Student: The target is a Streptomyces hydrolase, with this sequence: MYTLWAELTEAHVTAAFDGAPWLARIRDVWAEIRGSGDYCAVVSLSPSFFVERLLDWGAHAAFGSQFPAVPFVEPMDPAGALTAAAKVTIADRLCEQFGIGRADCVAYGDSMSDRDLFGAVPVSVAVNADGHLAGLATYSYTGRDLWEAYELTRGAR

The starting minibinder is: MSEREERERLERFFRDPGRAEAEDLAEILRLAIRYLPDRVAEVFEAFRRAGRLRPSLTILVFR

This is the structural model for those sequences.
């Protein structure tokens, strides 16, 4: 008998979000981006109910694999996970929304799902990535602080 | 992927959750929602306990 809510809840998601090993100074980087008149977005294959919490940290947009809000009571949308190809589509949509071309985009990523995006924008940073992704990127960063990765691109506009 | 392949993927996950990577979470959750909806929280908790809720993030900056 399935009774209570051993189902996935907002409390479970909050605990996971708060406990995730985030890079340092993400909020500071996003505040700097906003203060410069620039825009930032987050795209991840992770579920939307998790990724969208980054809007509260100051991202202008956040896209995850589409899921309904927790808790899930019944099987819901069968739509597939966000794909690597979809990251390029989302970047183009955001370029149009923000009035900015790909020539002025910078991408940061840590997985091979970013391969196509790194080929589509002029500046990219592989962040704690394996050698395959790092070999495709403009810069490579290993460390625990997003501000340091952001600094690599400060002069590369 | 066929239903049989999807159920086998889900069975492999429950046999050894620690082998799954953070990027597998969305797919395994979708399979659990479809085939074993009463075990969805168990899937999420298994990823959390294995330290796999480290979101892989792509950040885009529009200058």
């Amino acid at each position: 008998m399935y009774t209570l809510w051993a189902e996935l809840t907002e409390a479970h998601v909050t605990a996971a979000f708060d406990g995730a090993p985030w890079l340092a100074r993400i909020r500071d980087v996003w505040a700097e981006i906003r203060g410069s008149g620039d825009y930032c977005a987050v795209v991840s294959l992770s579920p939307s109910f998790f990724v969208e919490r980054l809007l509260d940290w100051g991202a202008h947009a956040a896209f995850g694999s589409q899921f309904p809000a927790v808790p899930f009571v019944e099987p819901m949308d069968p739509a597939g996970a966000l794909t690597a190809a979809a990251k390029v589509t989302i970047a183009d949509r955001l370029c149009e929304q923000f009035g900015i071309g790909r020539a002025d985009c910078v991408a940061y990523g840590d997985s091979m799902s970013d391969r196509d995006l790194f080929g589509a924008v002029p500046v990219s940073v592989a962040v704690n990535a394996d050698g395959h992704l790092a070999g495709l990127a403009t810069y490579s960063y290993t460390g625990r602080d997003l501000w340091e990765a952001y600094e690599l691109t400060r002069g590369a506009r | 992927m066929s239903e049989r392949e999807e159920r086998e993927r889900l069975e492999r996950f429950f046999r050894d959750p620690g082998r799954a990577e953070a990027e597998d979470l969305a797919e395994i959750l979708r399979l659990a929602i479809r085939y074993l909806p009463d075990r969805v929280a168990e899937v999420f908790e298994a990823f959390r306990r294995a330290g796999r809720l480290r979101p892989s993030l792509t950040i885009l900056v529009f200058r």

Tutor: All the structures and outcomes here are computed predictions, untested by experiment.

Student: What does the binder edit T58S do in the first round?

Tutor: T58, on the binder's strand, pairs its backbone with target V43 and hydrogen-bonds to K87 and D114. With serine, predicted affinity is about the same, so T58 stays. S58 keeps those bonds, suggesting that threonine's methyl group adds little.

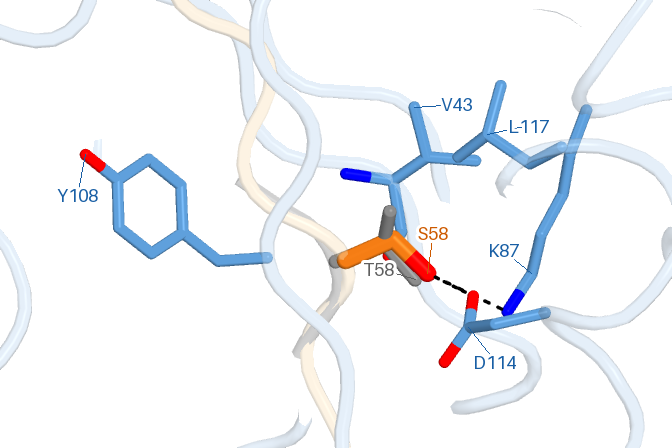
T58S near target V43, K87 and D114, with the old side chain gray, the new one orange and target residues blue. The close-ups each come from a single predicted structure, whose polar contacts are dashed; the text counts only contacts that most of the models share.

Student: How about A41F, L57F and T58I together?

Tutor: A41, in binder helix 3, touches target E7 and L8. The loop residue L57 meets target W22, V42 and L54, and T58 bonds as just described. The design ranks better and becomes the parent sequence, the base for further edits. F41 lies against target A6, L8 and H12, F57 against I26, W30 and V42, and I58 against K87 and L117, without threonine's hydrogen bonds. Added nonpolar contact may help, but this round cannot single out an edit.

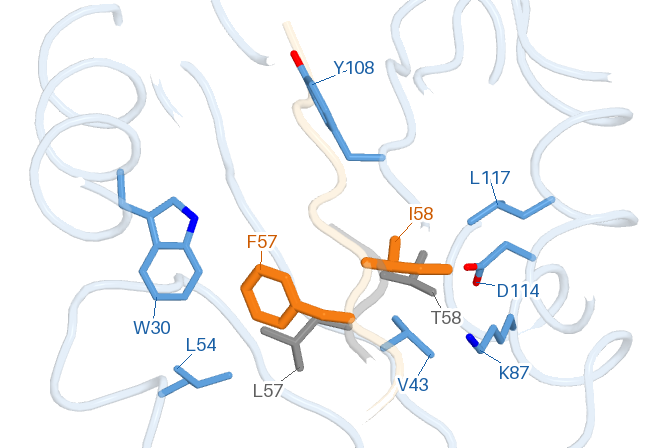
T58I and L57F with target W30, V43, K87 and L117.

Student: What happens with A26R and F62L?

Tutor: A26, in binder helix 2, rests on target F67, while F62, on the strand, only grazes target D38, I100 and D104. Predicted affinity is far lower, and both edits are dropped. The binder cannot be placed reliably, so no contacts explain this. Arginine may be too large beside F67, though F62L could also contribute.

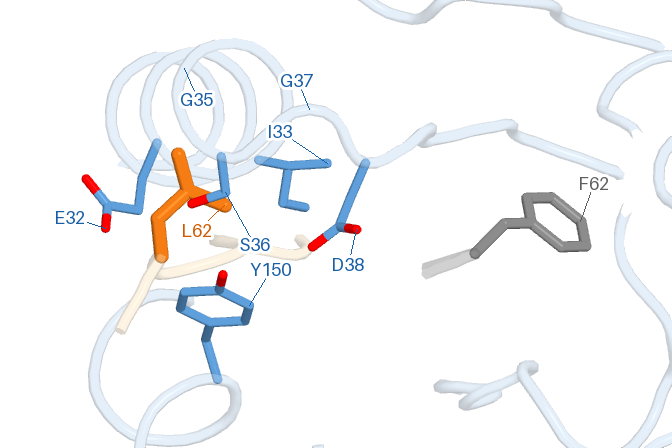
F62L laid onto the earlier design's pose, near target I33, D38 and Y150.

Student: And L29I by itself?

Tutor: L29, in helix 2, sits against target F49 and F67. The variant ranks far worse, so leucine stays. I29 keeps F67 but loses F49, and binder R30 loses its hydrogen bonds to the backbone of target Q66 and G80. Isoleucine branches closer to the backbone, which probably fits this aromatic patch poorly.

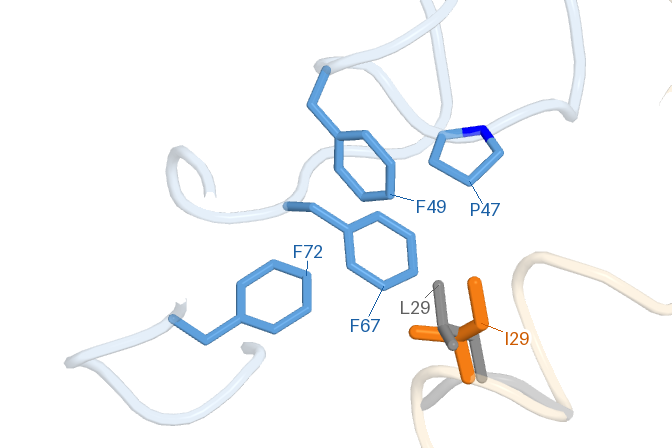
L29I beside target P47, F49, F67 and F72.

Student: F57L restores a starting residue. How does it fare?

Tutor: F57 touches target I26, W30 and V42. Leucine gives higher predicted affinity, and this becomes the parent sequence, retaining F41 and I58. L57 now meets target V43, K87, Y108, D114 and L117, a different site from its original one. The strand has slipped by a residue relative to the start, an arrangement that the smaller side chain may suit.

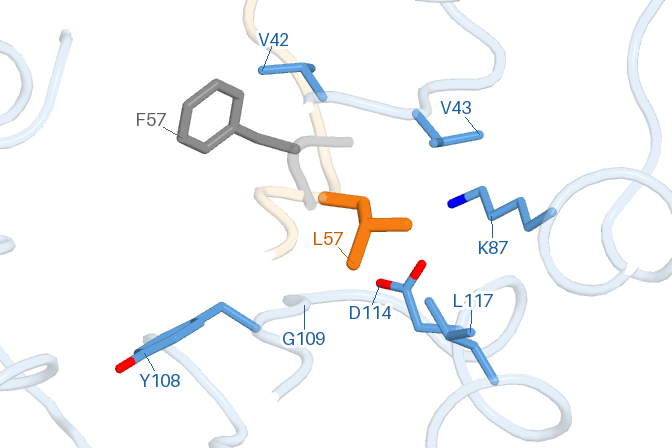
F57L among target V43, K87, Y108, D114 and L117.

Student: What does F41S do?

Tutor: F41 covers target A6, L8 and H12. Serine ranks worse and is not kept. It only brushes target E7, so the likely cost is the nonpolar surface the ring buried.

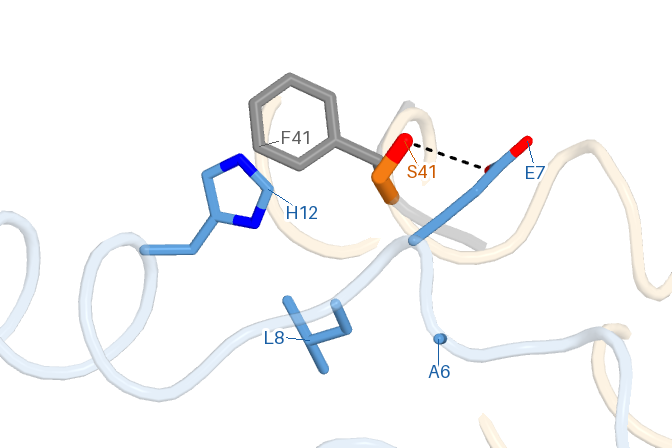
F41S near target A6, E7, L8 and H12.

Student: And F41A?

Tutor: This takes the same ring away from target A6, L8 and H12. Predicted affinity is lower, and F41 stays. Alanine touches E7 and L8 but not H12. As both small replacements fall short, size seems to matter, beyond any penalty for serine's polarity.

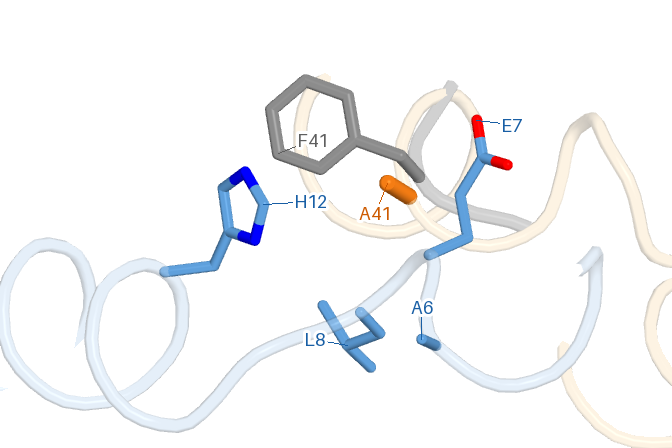
F41A near target A6, E7, L8 and H12.

Student: What about a round with F44I, P55F and I59M?

Tutor: F44, in helix 3, contacts target L8, V13 and A16, and P55, in the loop, contacts W22 and L54. The strand's I59 pairs with target A41 and touches V43 and L117. The combination ranks far worse and is discarded. The pose shifts: I44 scarcely reaches the target, F55 meets F17, A20, W22 and F50, and M59 pairs with Y108 and touches W30 and L146. Losing the F44 ring is a plausible cause, but the edits are not separated.

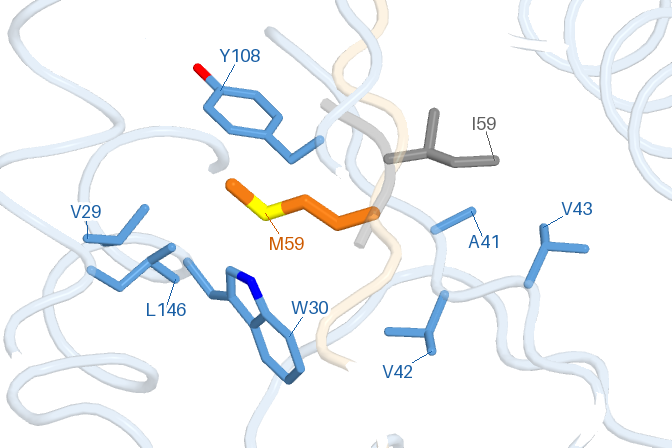
I59M with target W30, A41, V43, Y108 and L146.

Student: How does L53K turn out?

Tutor: L53, in the loop before the strand, leans on target F50. With lysine, predicted affinity is far lower, so L53 remains. There is no dependable pose to inspect, but a charged side chain is probably a poor cover for that nonpolar ring.

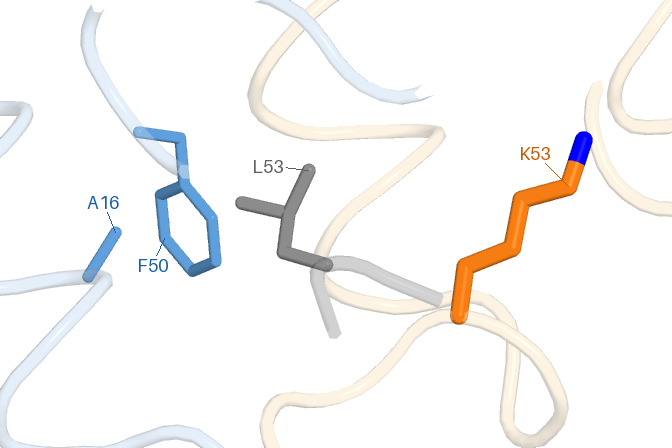
L53K laid onto the earlier design's pose, near target A16 and F50.

Student: And S56Y, in the same loop?

Tutor: S56 pairs its backbone with target D110. Tyrosine ranks worse, leaving the parent sequence unchanged. The backbone of Y56 bonds to target S44 instead, and the strand shifts so that binder I58 pairs with target V43 and I59 with Y108. The ring may be too bulky for this polar site.

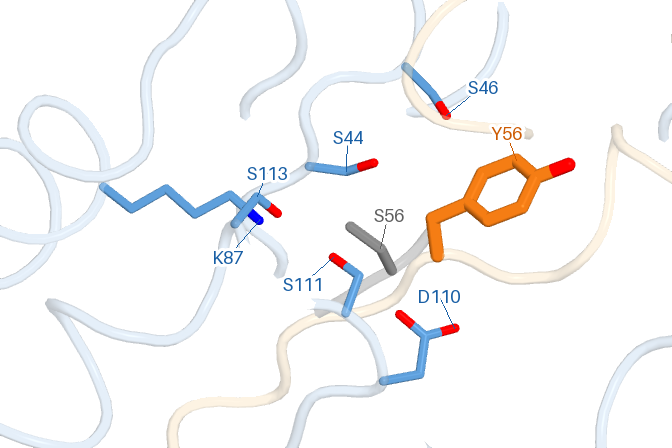
S56Y near target S44, S46, D110 and S111.

Student: What comes of D24E, F41D and V61I?

Tutor: D24, in helix 2, has no lasting target contact, and F41 covers target A6, L8 and H12. The strand's V61 pairs with target Y39 and touches I100 and C105. Predicted affinity is far lower, and none is kept. E24 remains uninvolved, I61 adds target F98, and D41 touches only E7. I suspect F41D, which swaps the ring for a negative charge beside a glutamate, though it is not isolated here.

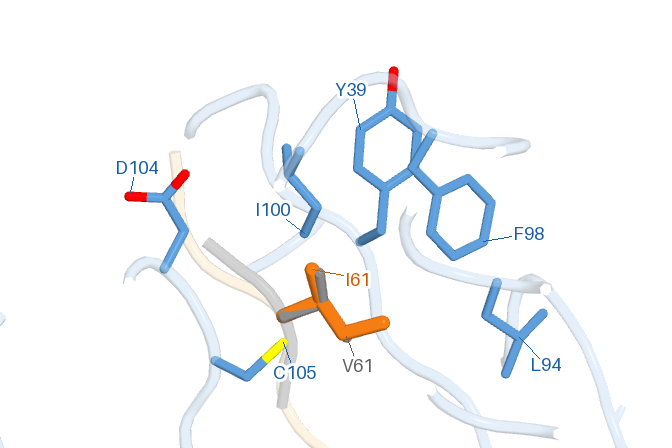
V61I among target Y39, F98, I100 and C105.

Student: What about R39L with L53F?

Tutor: Binder R39, in a loop, skims target W5, and L53 rests on F50. This pair ranks worse and is set aside. L39 makes no consistent contact, while F53 still meets F50. Elsewhere, binder L29 loses target F72 and I59 loses V43. The contacts do not reveal which edit is responsible.

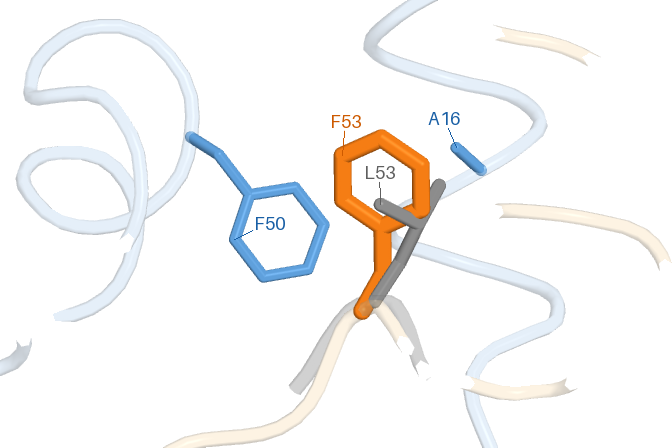
L53F beside target A16 and F50.

Student: And F62I?

Tutor: In this parent sequence, F62 pairs with target D104 and touches V106 and R157. Predicted affinity is essentially unchanged, and F62 stays. I62 has only glancing contact with target D38, I100 and D104, suggesting that the position contributes little in this strand arrangement.

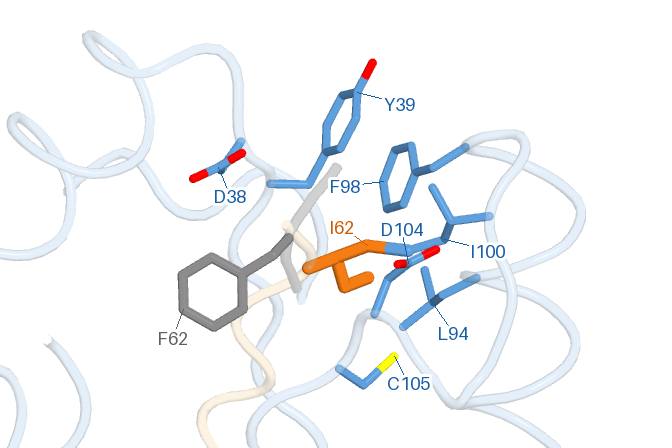
F62I near target D38, Y39, I100 and D104.

Student: How do A26S, F41W and R63G fare?

Tutor: A26 touches target F67, F41 covers A6, L8 and H12, and the terminal R63 bonds through its backbone to target D38 while touching Y39 and I100. The design ranks far worse and is dropped. S26 keeps F67 and adds a hydrogen bond to the backbone of target L45. W41 touches only L8, and G63 keeps only the D38 bond. Lost packing at binder positions 41 and 63 may outweigh the new bond.

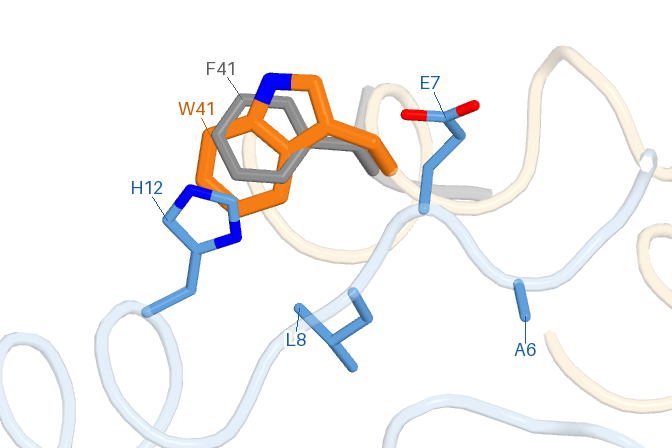
F41W near target A6, E7, L8 and H12.

Student: What does I58L do?

Tutor: I58 contacts target I26 and W30 and pairs with Y108. Leucine ranks about level with it, so the parent sequence stands. The pose shifts, with L58 pairing with target V43 and touching K87, D114 and L117. The strand apparently has alternative alignments of similar merit.

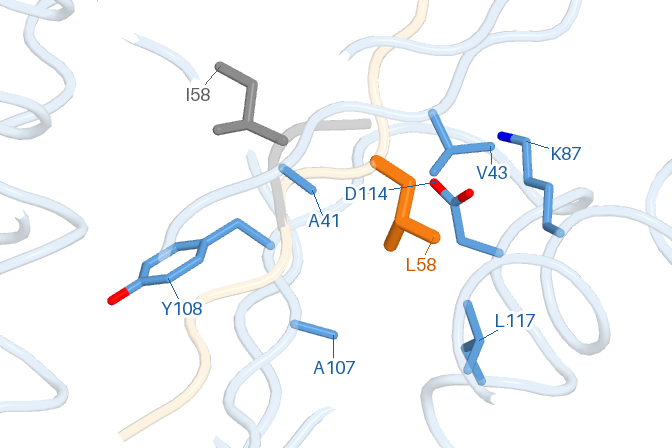
I58L with target V43, K87, Y108, D114 and L117.

Student: And L29W with D38L?

Tutor: L29 nestles among target F49, F67 and F72. Binder D38, in a loop, touches target W5 and bonds to it through the backbone. Predicted affinity is far lower, and neither edit is carried forward. No trustworthy pose emerges, so crowding by tryptophan is only a guess, and D38L may matter too.

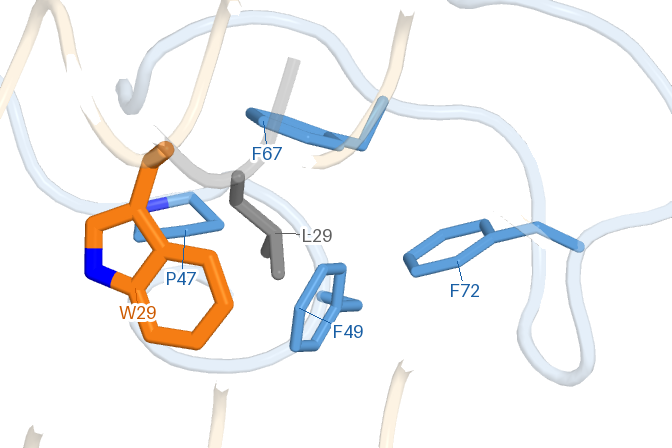
L29W laid onto the earlier design's pose, near target F49, F67 and F72.

Student: What happens with I33M and I58S?

Tutor: Binder I33, in helix 2, touches target F67 and F72, while I58 meets I26 and W30 and pairs with Y108. This design ranks far better and becomes the parent sequence. M33 keeps F67 and F72, adds target W5, P75 and M76, and bonds to W5 through its backbone. The strand returns to its starting alignment, where S58 pairs with target V43 and hydrogen-bonds to K87 and D114. Methionine's reach and serine's hydroxyl could both help, but their shares are unknown.

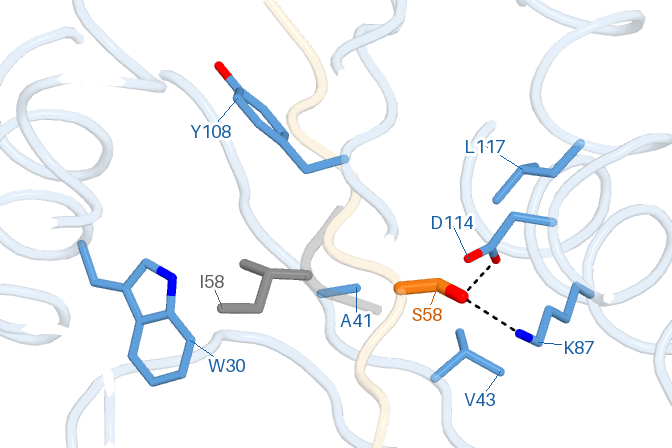
I58S with target W30, V43, K87, Y108 and D114.

Student: Which design ranks best overall?

Tutor: That one, which differs from the start by I33M, A41F and T58S. Its predicted affinity is far higher than the starting design's, and its interface is modelled with confidence. Its sequence is: MSEREERERLERFFRDPGRAEAEDLAEILRLAMRYLPDRVFEVFEAFRRAGRLRPSLSILVFR

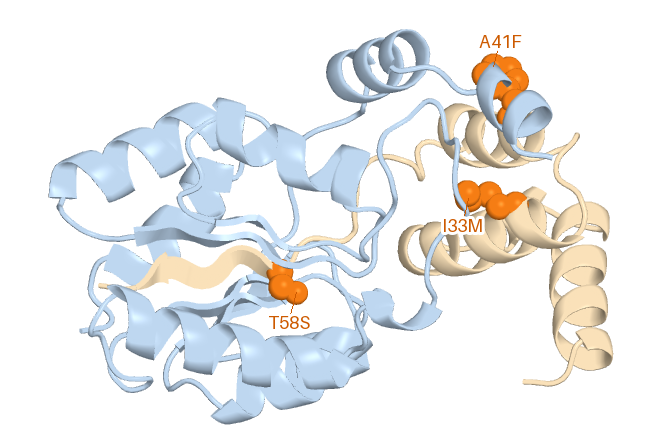
The whole final complex, with the target pale blue, the binder pale orange and side chains that differ from the start as orange spheres.

Student: So what does this target want from a binder?

Tutor: The predictions favor closely fitted nonpolar side chains on the helices. Binder A26, L29 and M33 cover the patch around target F49, F67 and F72, while F41 and F44 cover the one around L8 and H12. In the loop, they favor leucine at 53 against target F50, and serine over tyrosine at 56. Single edits support L29, F41, L53 and S56, whereas A26, M33 and F44 rest on combined edits.

The favored strand pairs its backbone with the target's strands and presents nonpolar side chains from I59 to F62. Position 58 tolerates several residues, but the best design has a small hydroxyl side chain there, facing target K87 and D114. The predictions argue against isoleucine at 29, small residues at 41, lysine at 53 and a bulky ring at 56.